Nanobody design against a YolD-like family protein from Flavobacteriales

Target: MQEVVKTKPQIIEKELIPQLKFPKELSHVQQEGLMEKLIEATKLGNIDHVKVAIVFEDSEGVKQVETTIWAAGLNYICLKGGMWLPIANIIKIETL

Starting nanobody, numbered sequentially: EVQLVESGGGLVQAGGSLRLSCVASGITLSGRILAWYRQPPGNERDWVATISALSTYYADSVKGRFTVSRDNAKNTLYLQMNSLEPEDTATYYCWDDGNDIWGQGTLVTVSS

Folding the sequences together gives this model.
Amino acid sequence: MQEVVKTKPQIIEKELIPQLKFPKELSHVQQEGLMEKLIEATKLGNIDHVKVAIVFEDSEGVKQVETTIWAAGLNYICLKGGMWLPIANIIKIETL
Amino acid sequence: EVQLVESGGGLVQAGGSLRLSCVASGITLSGRILAWYRQPPGNERDWVATISALSTYYADSVKGRFTVSRDNAKNTLYLQMNSLEPEDTATYYCWDDGNDIWGQGTLVTVSS
């Protein structure tokens, strides 16, 4: 079983995402059923403008953004405002 | 080999219109999440528009003036740009989520 250092995510503004560097290997275990949850969150974001907390890993550590998901692709999700976040680096998503 | 090739850029007077094209080869664009970005001279690349299977989305600065669309039969993504302003001057790029690739860009220059 992989053990993950318990680190409180650094909450950032989604507008900073384009400046981040993303490692190819995730050092944390992804939430079970992540893709299904992303698809459901995308529907809620488009219909009801529901925001979610998205916890992810970049080269500096674990971060969190709180926003609406506009689209979920094969490799990336598109956040409100047009920022793209790689799914491979997403640890989990939670309702707010 | 997957390639995206933008075209349709050029010099246009303020208030004018242009239609940009992004032709894909090596992949089928149907159902993909595709985006247009632009890079103004000396600045970073900015998001312009996204088309998904569900909807289209636009940056506030272009909303109401630009329309993204696709023609699956021609495997082509379009950006219709109306009411162009000098601030729209940039190199425009298309982007495909599925392969994480960019085109080479097409320059749009809007003169006053």
């Amino acid at each position: 079983m992989q053990e993950v250092v318990k680190t409180k995510p650094q909450i950032i503004e989604k507008e900073l995402i384009p400046q981040l560097k993303f490692p190819k290997e995730l050092s944390h275990v992804q939430q079970e059923g992540l893709m299904e949850k992303l698809i459901e969150a995308t529907k809620l974001g488009n219909i009801d403008h529901v925001k979610v907390a998205i916890v992810f890993e970049d080269s500096e550590g674990v971060k969190q953004v709180e926003t609406t998901i506009w689209a979920a692709g094969l490799n990336y999700i598109c956040l409100k405002g047009g920022m793209w976040l790689p799914i491979a680096n997403i640890i989990k998503i939670e309702t707010l | 080999e997957v390639q995206l090739v933008e075209s349709g850029g050029g010099l246009v007077q303020a208030g004018g219109s242009l239609r940009l094209s992004c032709v894909a080869s090596g992949i089928t664009l149907s159902g993909r999440i595709l985006a247009w970005y632009r890079q103004p001279p000396g600045n970073e690349r900015d998001w312009v528009a996204t088309i998904s299977a569900l909807s289209t989305y636009y940056a506030d600065s272009v909303k109401g003036r630009f329309t993204v669309s696709r023609d699956n039969a021609k495997n082509t993504l379009y950006l219709q740009m109306n009411s162009l302003e000098p601030e729209d001057t940039a190199t425009y790029y298309c982007w495909d989520d599925g392969n994480d690739i960019w085109g080479q860009g097409t320059l749009v220059t809007v003169s006053s």

All structures and binding effects described here came from computation, not from measurement.

Step 1. The binder substitutions p.Ala35Val, p.Asp97Gly and p.Asp100Glu ranked lower than the starting design, which remained the reference. In CDR3, Asp97 had hydrogen-bonded to the backbone of target Leu74, Asn75 and Tyr76, and Asp100 to Tyr76; binder Ala35 had only grazed target Trp84. The variant could not be placed reliably, perhaps because glycine had no side chain to hold that backbone.

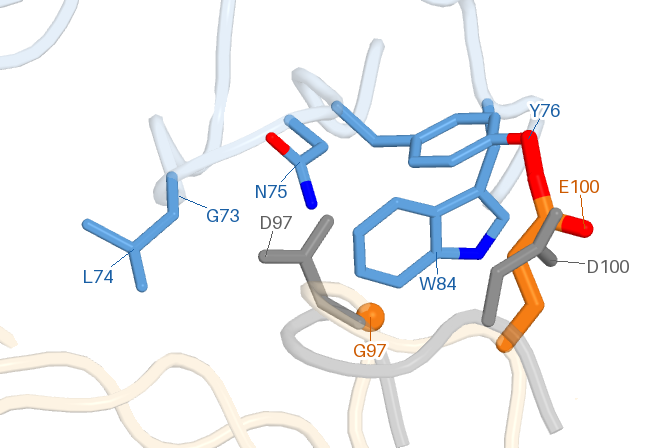
Binder p.Asp97Gly and p.Asp100Glu near target Gly73 to Tyr76, with old side chains gray, new ones orange and target residues blue. These views use one predicted model apiece and draw its polar contacts as dashes; the text follows the consensus of the predictions, so the two can differ.

Step 2. With p.Ile33Val, p.Tyr57His and p.Asp100Asn, the design ranked far higher and became the reference. In CDR1, the smaller Val33 gave up target Ala72 but still fitted against Ala71, Gly73 and Trp84. In CDR2, His57 kept the hydrogen bond to target Asn46 and contact with Trp70, losing the bond to Trp70's backbone. Binder Ser55 now bonded to that backbone and Asn46, binder Thr50 reached target Cys78, and binder Asn100 retained target Tyr76. Smaller side chains may have allowed closer seating, though none was tested alone.

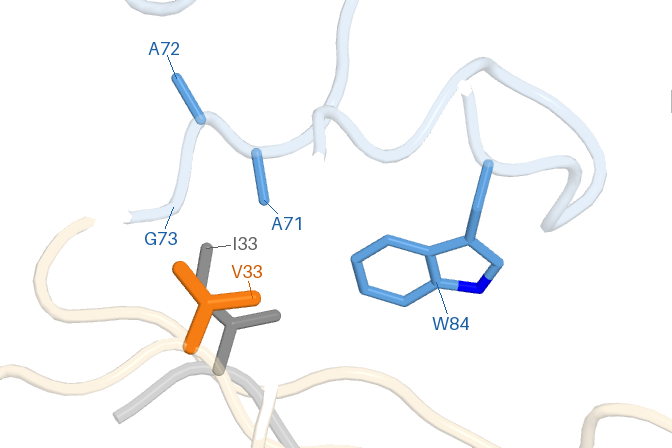
Binder p.Ile33Val beside target Ala71, Ala72, Gly73 and Trp84.

Step 3. Together, p.Arg32Ser, p.Ser52Thr and p.Asn100Leu were predicted to be very harmful. Binder positions 32 and 52 stayed peripheral, while Leu100 lay against target Asn75 and Tyr76 without asparagine's hydrogen bond. Binder Thr50, Ser55 and Trp95 also lost contacts with target Cys78, the Trp70 backbone and Trp84, respectively, suggesting a wider loosening.

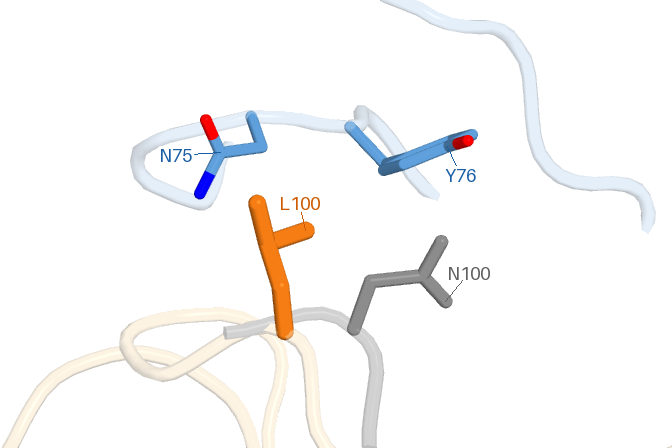
Binder p.Asn100Leu with target Asn75 and Tyr76.

Step 4. The pair p.His57Met and p.Gly98Asn ranked far lower, leaving the binding geometry uncertain. Methionine was a poor replacement for a histidine that hydrogen-bonded to target Asn46. Asparagine might also have disturbed CDR3 where the Gly98 backbone had bonded to target Asn75.

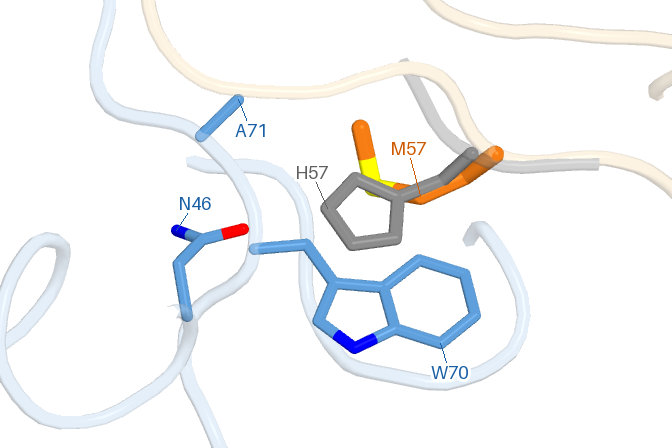
Binder p.His57Met near target Asn46, Trp70 and Ala71.

Step 5. A variant carrying p.Arg32Lys, p.Ser52Asn and p.Asn100Tyr was much less likely to bind, by the model. No dependable complex emerged. Binder Arg32 and Ser52 had merely brushed the target, whereas Asn100 had hydrogen-bonded to target Tyr76, where a bulky ring may have fitted poorly.

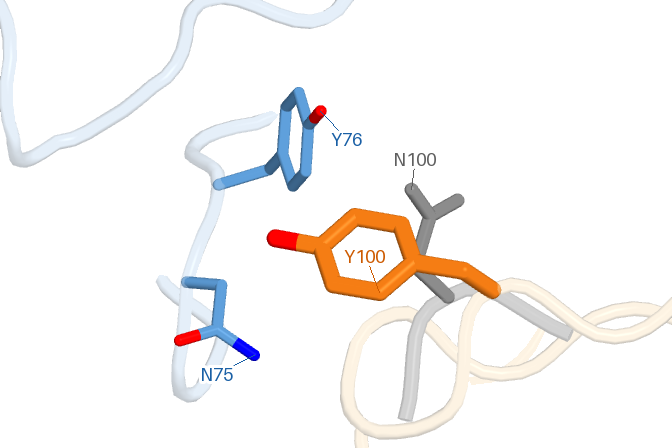
Binder p.Asn100Tyr beside target Asn75 and Tyr76.

Step 6. Combining p.Ser52Gly, p.Trp95Phe and p.Gly98Tyr gave a design that ranked far lower and had no trustworthy placement. Trp95 in CDR3 had rested against target Tyr76 and Trp84. Phenylalanine offered less aromatic surface, and tyrosine at binder position 98 may have crowded the neighboring target loop.

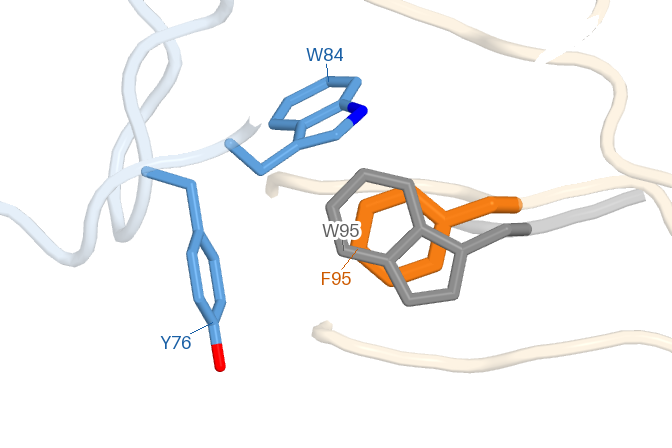
Binder p.Trp95Phe with target Tyr76 and Trp84.

Step 7. The substitutions p.Ser52Lys, p.His57Gln and p.Gly98His were predicted to be strongly harmful. They removed the ring lying on target Trp70 and added bulk near target Ala71 and Asn75. Any of these could have mattered, but the modelled complex was too uncertain to tell.

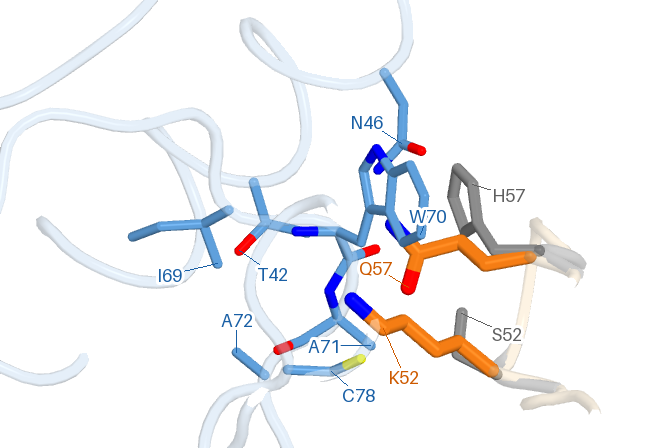
Binder p.His57Gln and p.Ser52Lys, overlaid on the reference pose, near target Asn46, Trp70 and Ala71.

Step 8. With p.Leu54Tyr, p.Ser55Gly and p.Asp97Asn, the nanobody ranked far lower. In CDR2, Tyr54 gained packing against the target's helical Thr42, Lys43 and Asn46, but Gly55 lost serine's hydrogen bonds and Thr50 left target Cys78. Binder Asn97 kept aspartate's hydrogen bonds without its charge. Backbone NH groups generally favor a carboxylate, so neutralizing it may have contributed.

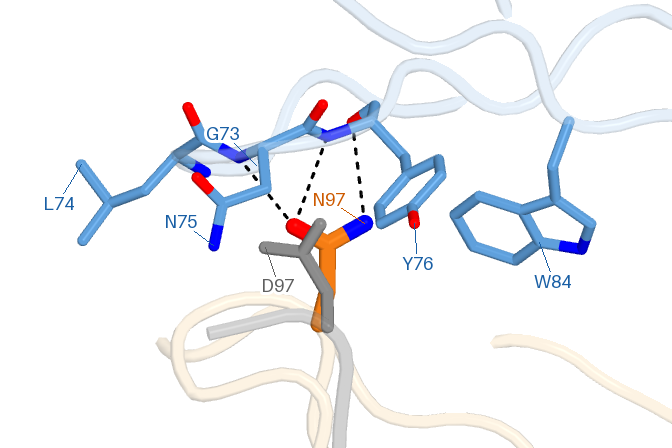
Binder p.Asp97Asn beside target Gly73 to Tyr76 and Trp84.

Step 9. The combination of p.Ser55Gly, p.Asp97Glu and p.Gly98Ala ranked higher and became the reference. The binder's longer Glu97 kept both the charge and the bonds to the backbone of target Leu74, Asn75 and Tyr76, while reaching target Trp84. Binder Ala98 added packing on target Leu74, and binder Leu54 settled against target Thr42 and Lys43. These gains apparently outweighed the hydrogen bonds lost by binder Ser55, Asn100 and the position 97 backbone. Gly55 alone was therefore unlikely to explain step 8.

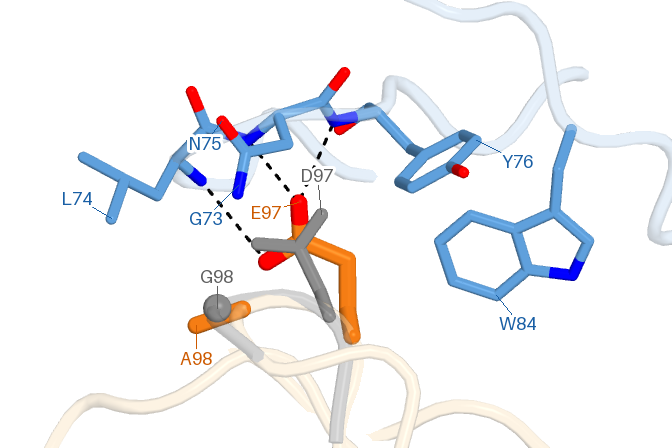
Binder p.Asp97Glu and p.Gly98Ala with target Gly73 to Tyr76 and Trp84.

Step 10. Introducing p.Trp95Phe and p.Ala98Phe made binding much less likely, by the model, which found no convincing arrangement. As in step 6, the ring against target Tyr76 and Trp84 shrank while a large ring appeared near target Leu74, so the two effects could not be separated.

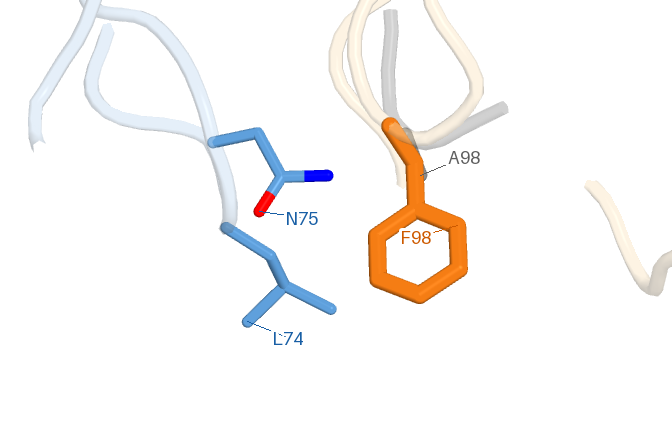
Binder p.Ala98Phe near target Leu74 and Asn75.

Step 11. The design with p.Thr50Asp and p.Asn100Ile ranked far lower and could not be positioned with confidence. Binder Asn100 had hardly engaged the target, but Thr50 in CDR2 had sat against target Cys78 and Trp84. Burying a charge on that nonpolar patch was the likelier cost.

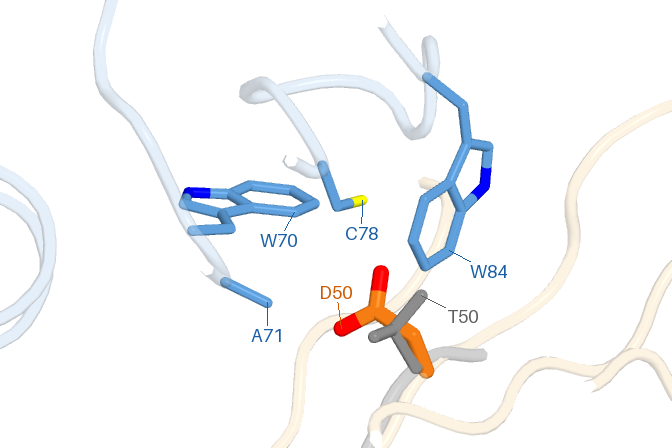
Binder p.Thr50Asp among target Trp70, Ala71, Cys78 and Trp84.

Step 12. Jointly, p.Leu54Val and p.Asn100Lys were predicted to be harmless but no improvement, and the reference stayed. The binder's shorter Val54 lost leucine's packing on target Thr42 and Lys43, while its Lys100 gained packing on target Asn75 and Tyr76. The changes may have cancelled, or both mattered little.

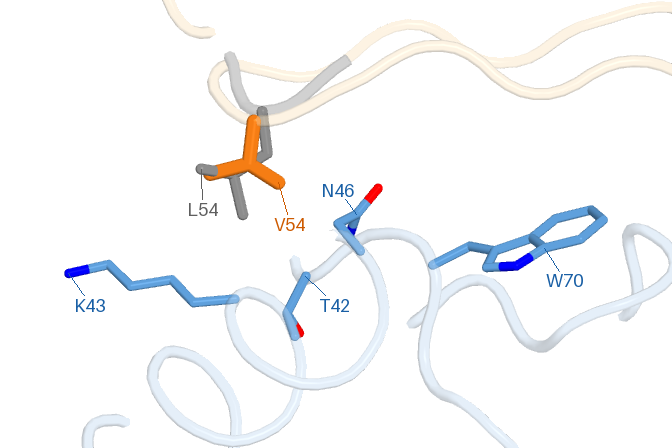
Binder p.Leu54Val near target Thr42, Lys43, Asn46 and Trp70.

Step 13. The set p.Thr28Ser, p.Val33Ile and p.Glu97Asp ranked far lower. Binder position 28 had no lasting target contact in either form. Binder Ile33 again reached target Ala72, and binder Asp97 held the target backbone but fell short of Trp84. Isoleucine's extra contact may have reflected crowding against the strand.

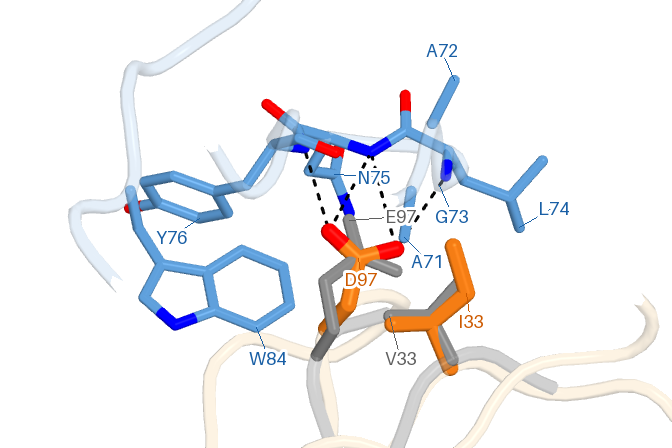
Binder p.Glu97Asp and p.Val33Ile with target Ala71 to Tyr76 and Trp84.

Step 14. After p.Leu54Ile, p.Glu97Asp and p.Asn100Asp, the design ranked about level with the reference, which was kept. Binder Asp97 again missed target Trp84, but binder Trp47 picked it up, Ile54 added target Asn46, and Asp100 hydrogen-bonded to target Tyr76. Aspartate at 97 was thus tolerable here, which pointed toward Ile33 in step 13, although compensation remained possible.

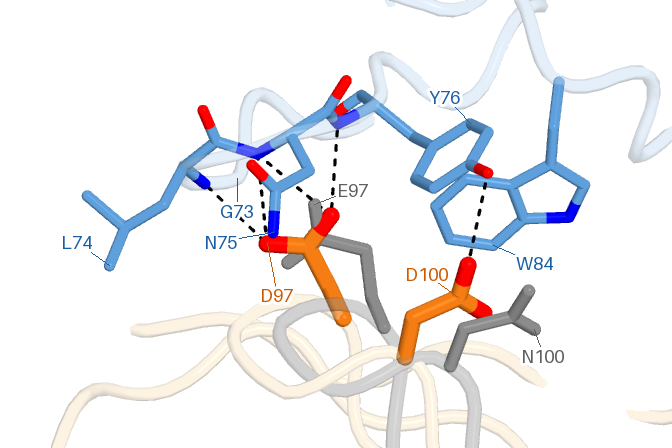
Binder p.Glu97Asp and p.Asn100Asp beside target Gly73 to Tyr76 and Trp84.

Step 15. Restoring starting residues through p.Val33Ile, p.His57Tyr and p.Glu97Asp was predicted to be very harmful. Binder Tyr57 and Asn100 gained hydrogen bonds to the target's Trp70 backbone and Tyr76, respectively. However, binder Asp97 lacked glutamate's contacts with target Trp84 and the Asn75 backbone, and binder Leu54 left target Lys43. Ile33 paired with Asp97 was again a plausible cause.

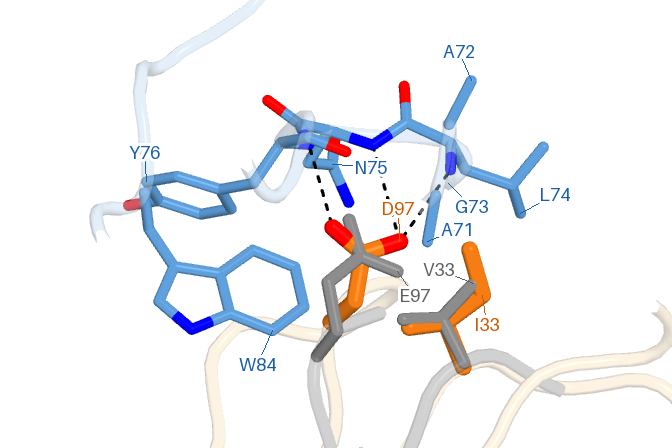
Binder p.Glu97Asp and p.Val33Ile near target Ala71 to Tyr76 and Trp84.

Step 16. With p.Val33Met, p.His57Leu and p.Glu97Trp, the nanobody was far less likely to bind, by the model, and its orientation was unresolved. Leucine could not replace the hydrogen bond to target Asn46, nor tryptophan the carboxylate's bonds to the target backbone. Methionine may also have been too long for valine's place.

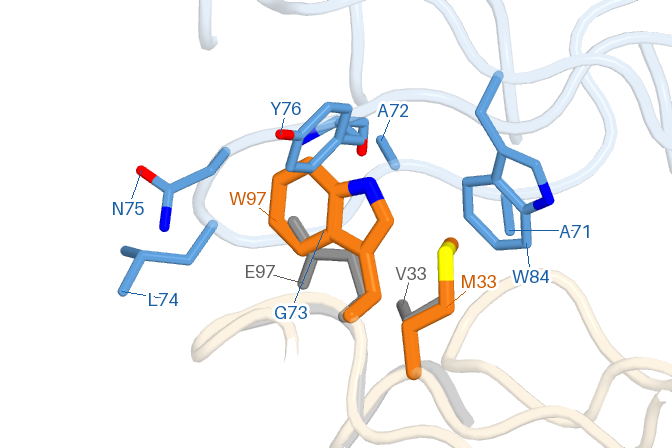
Binder p.Glu97Trp and p.Val33Met, overlaid on the reference pose, with target Ala71 to Tyr76 and Trp84.

Step 17. The pair p.Gly55Ala and p.Asn100Ser was predicted to be helpful and was carried into the reference. Binder Ala55 lightly touched target Asn46, where glycine had made no stable contact, and binder Ser100 only skimmed target Tyr76, as asparagine had. These contacts did not explain the gain; alanine may have made CDR2 less flexible.

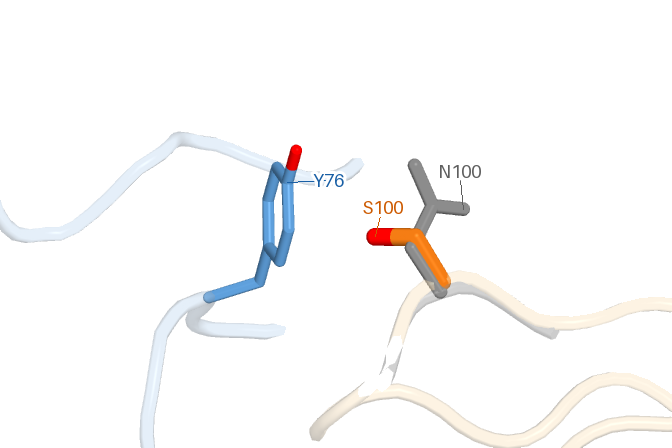
Binder p.Asn100Ser beside target Tyr76.

Step 18. A design bearing p.Thr50Lys and p.Glu97Pro ranked far lower, with no reliable complex. Lysine would have brought a long, charged side chain to target Cys78 and Trp84. Proline removed the carboxylate holding the target backbone and may have bent CDR3.

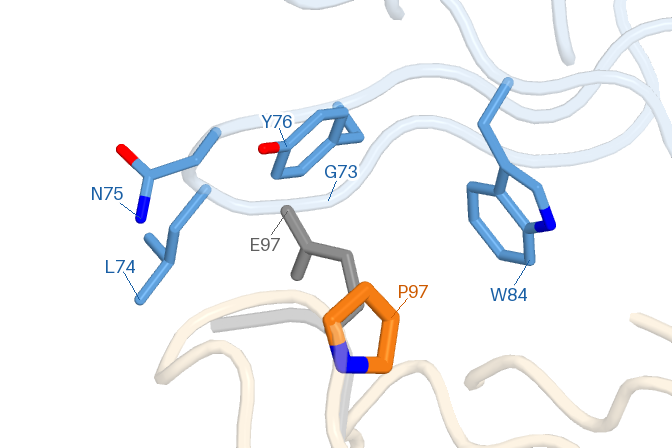
Binder p.Glu97Pro, overlaid on the reference pose, near target Gly73 to Tyr76 and Trp84.

The best design came from step 17 and ranked far higher than the start, with a confidently predicted interface. It carried p.Ile33Val, p.Ser55Ala, p.Tyr57His, p.Asp97Glu, p.Gly98Ala and p.Asp100Ser.

Final nanobody: EVQLVESGGGLVQAGGSLRLSCVASGITLSGRVLAWYRQPPGNERDWVATISALATHYADSVKGRFTVSRDNAKNTLYLQMNSLEPEDTATYYCWDEANSIWGQGTLVTVSS

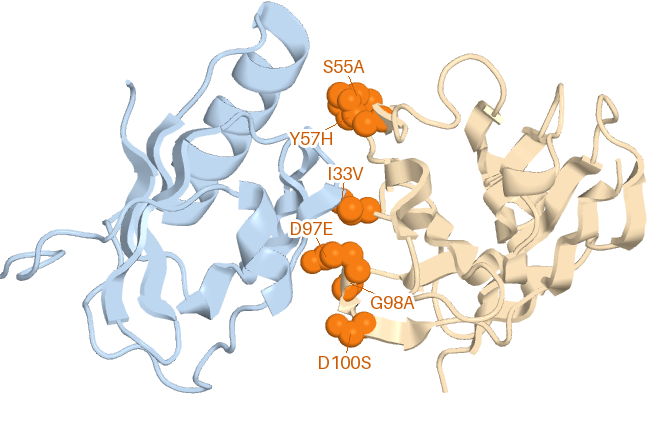
The final complex, with the target pale blue, the binder pale orange and side chains differing from the start as orange spheres.

The predictions favored a binder that surrounded target Trp84 and held the backbone from Leu74 to Tyr76. Binder Val33, Thr50, Trp95 and Glu97 packed around that tryptophan, and framework Tyr37 hydrogen-bonded to it. An acidic residue at binder position 97 suited the backbone site, with glutamate reaching both features and a small Ala98 alongside. Target Trp70 was covered by the rings of binder Trp47 and His57, the latter also bonding to target Asn46. At the edges, the model accepted an aliphatic residue at binder position 54, facing the target helix, and favored the small pair Ala55 and Ser100, although position 100 tolerated several polar residues.

The predictions disfavored combinations that put charge at binder position 50, enlarged Val33, shrank Trp95, replaced His57, removed the acid at 97 or placed bulk at 98. Because every step combined substitutions, these preferences for individual positions remained inferences.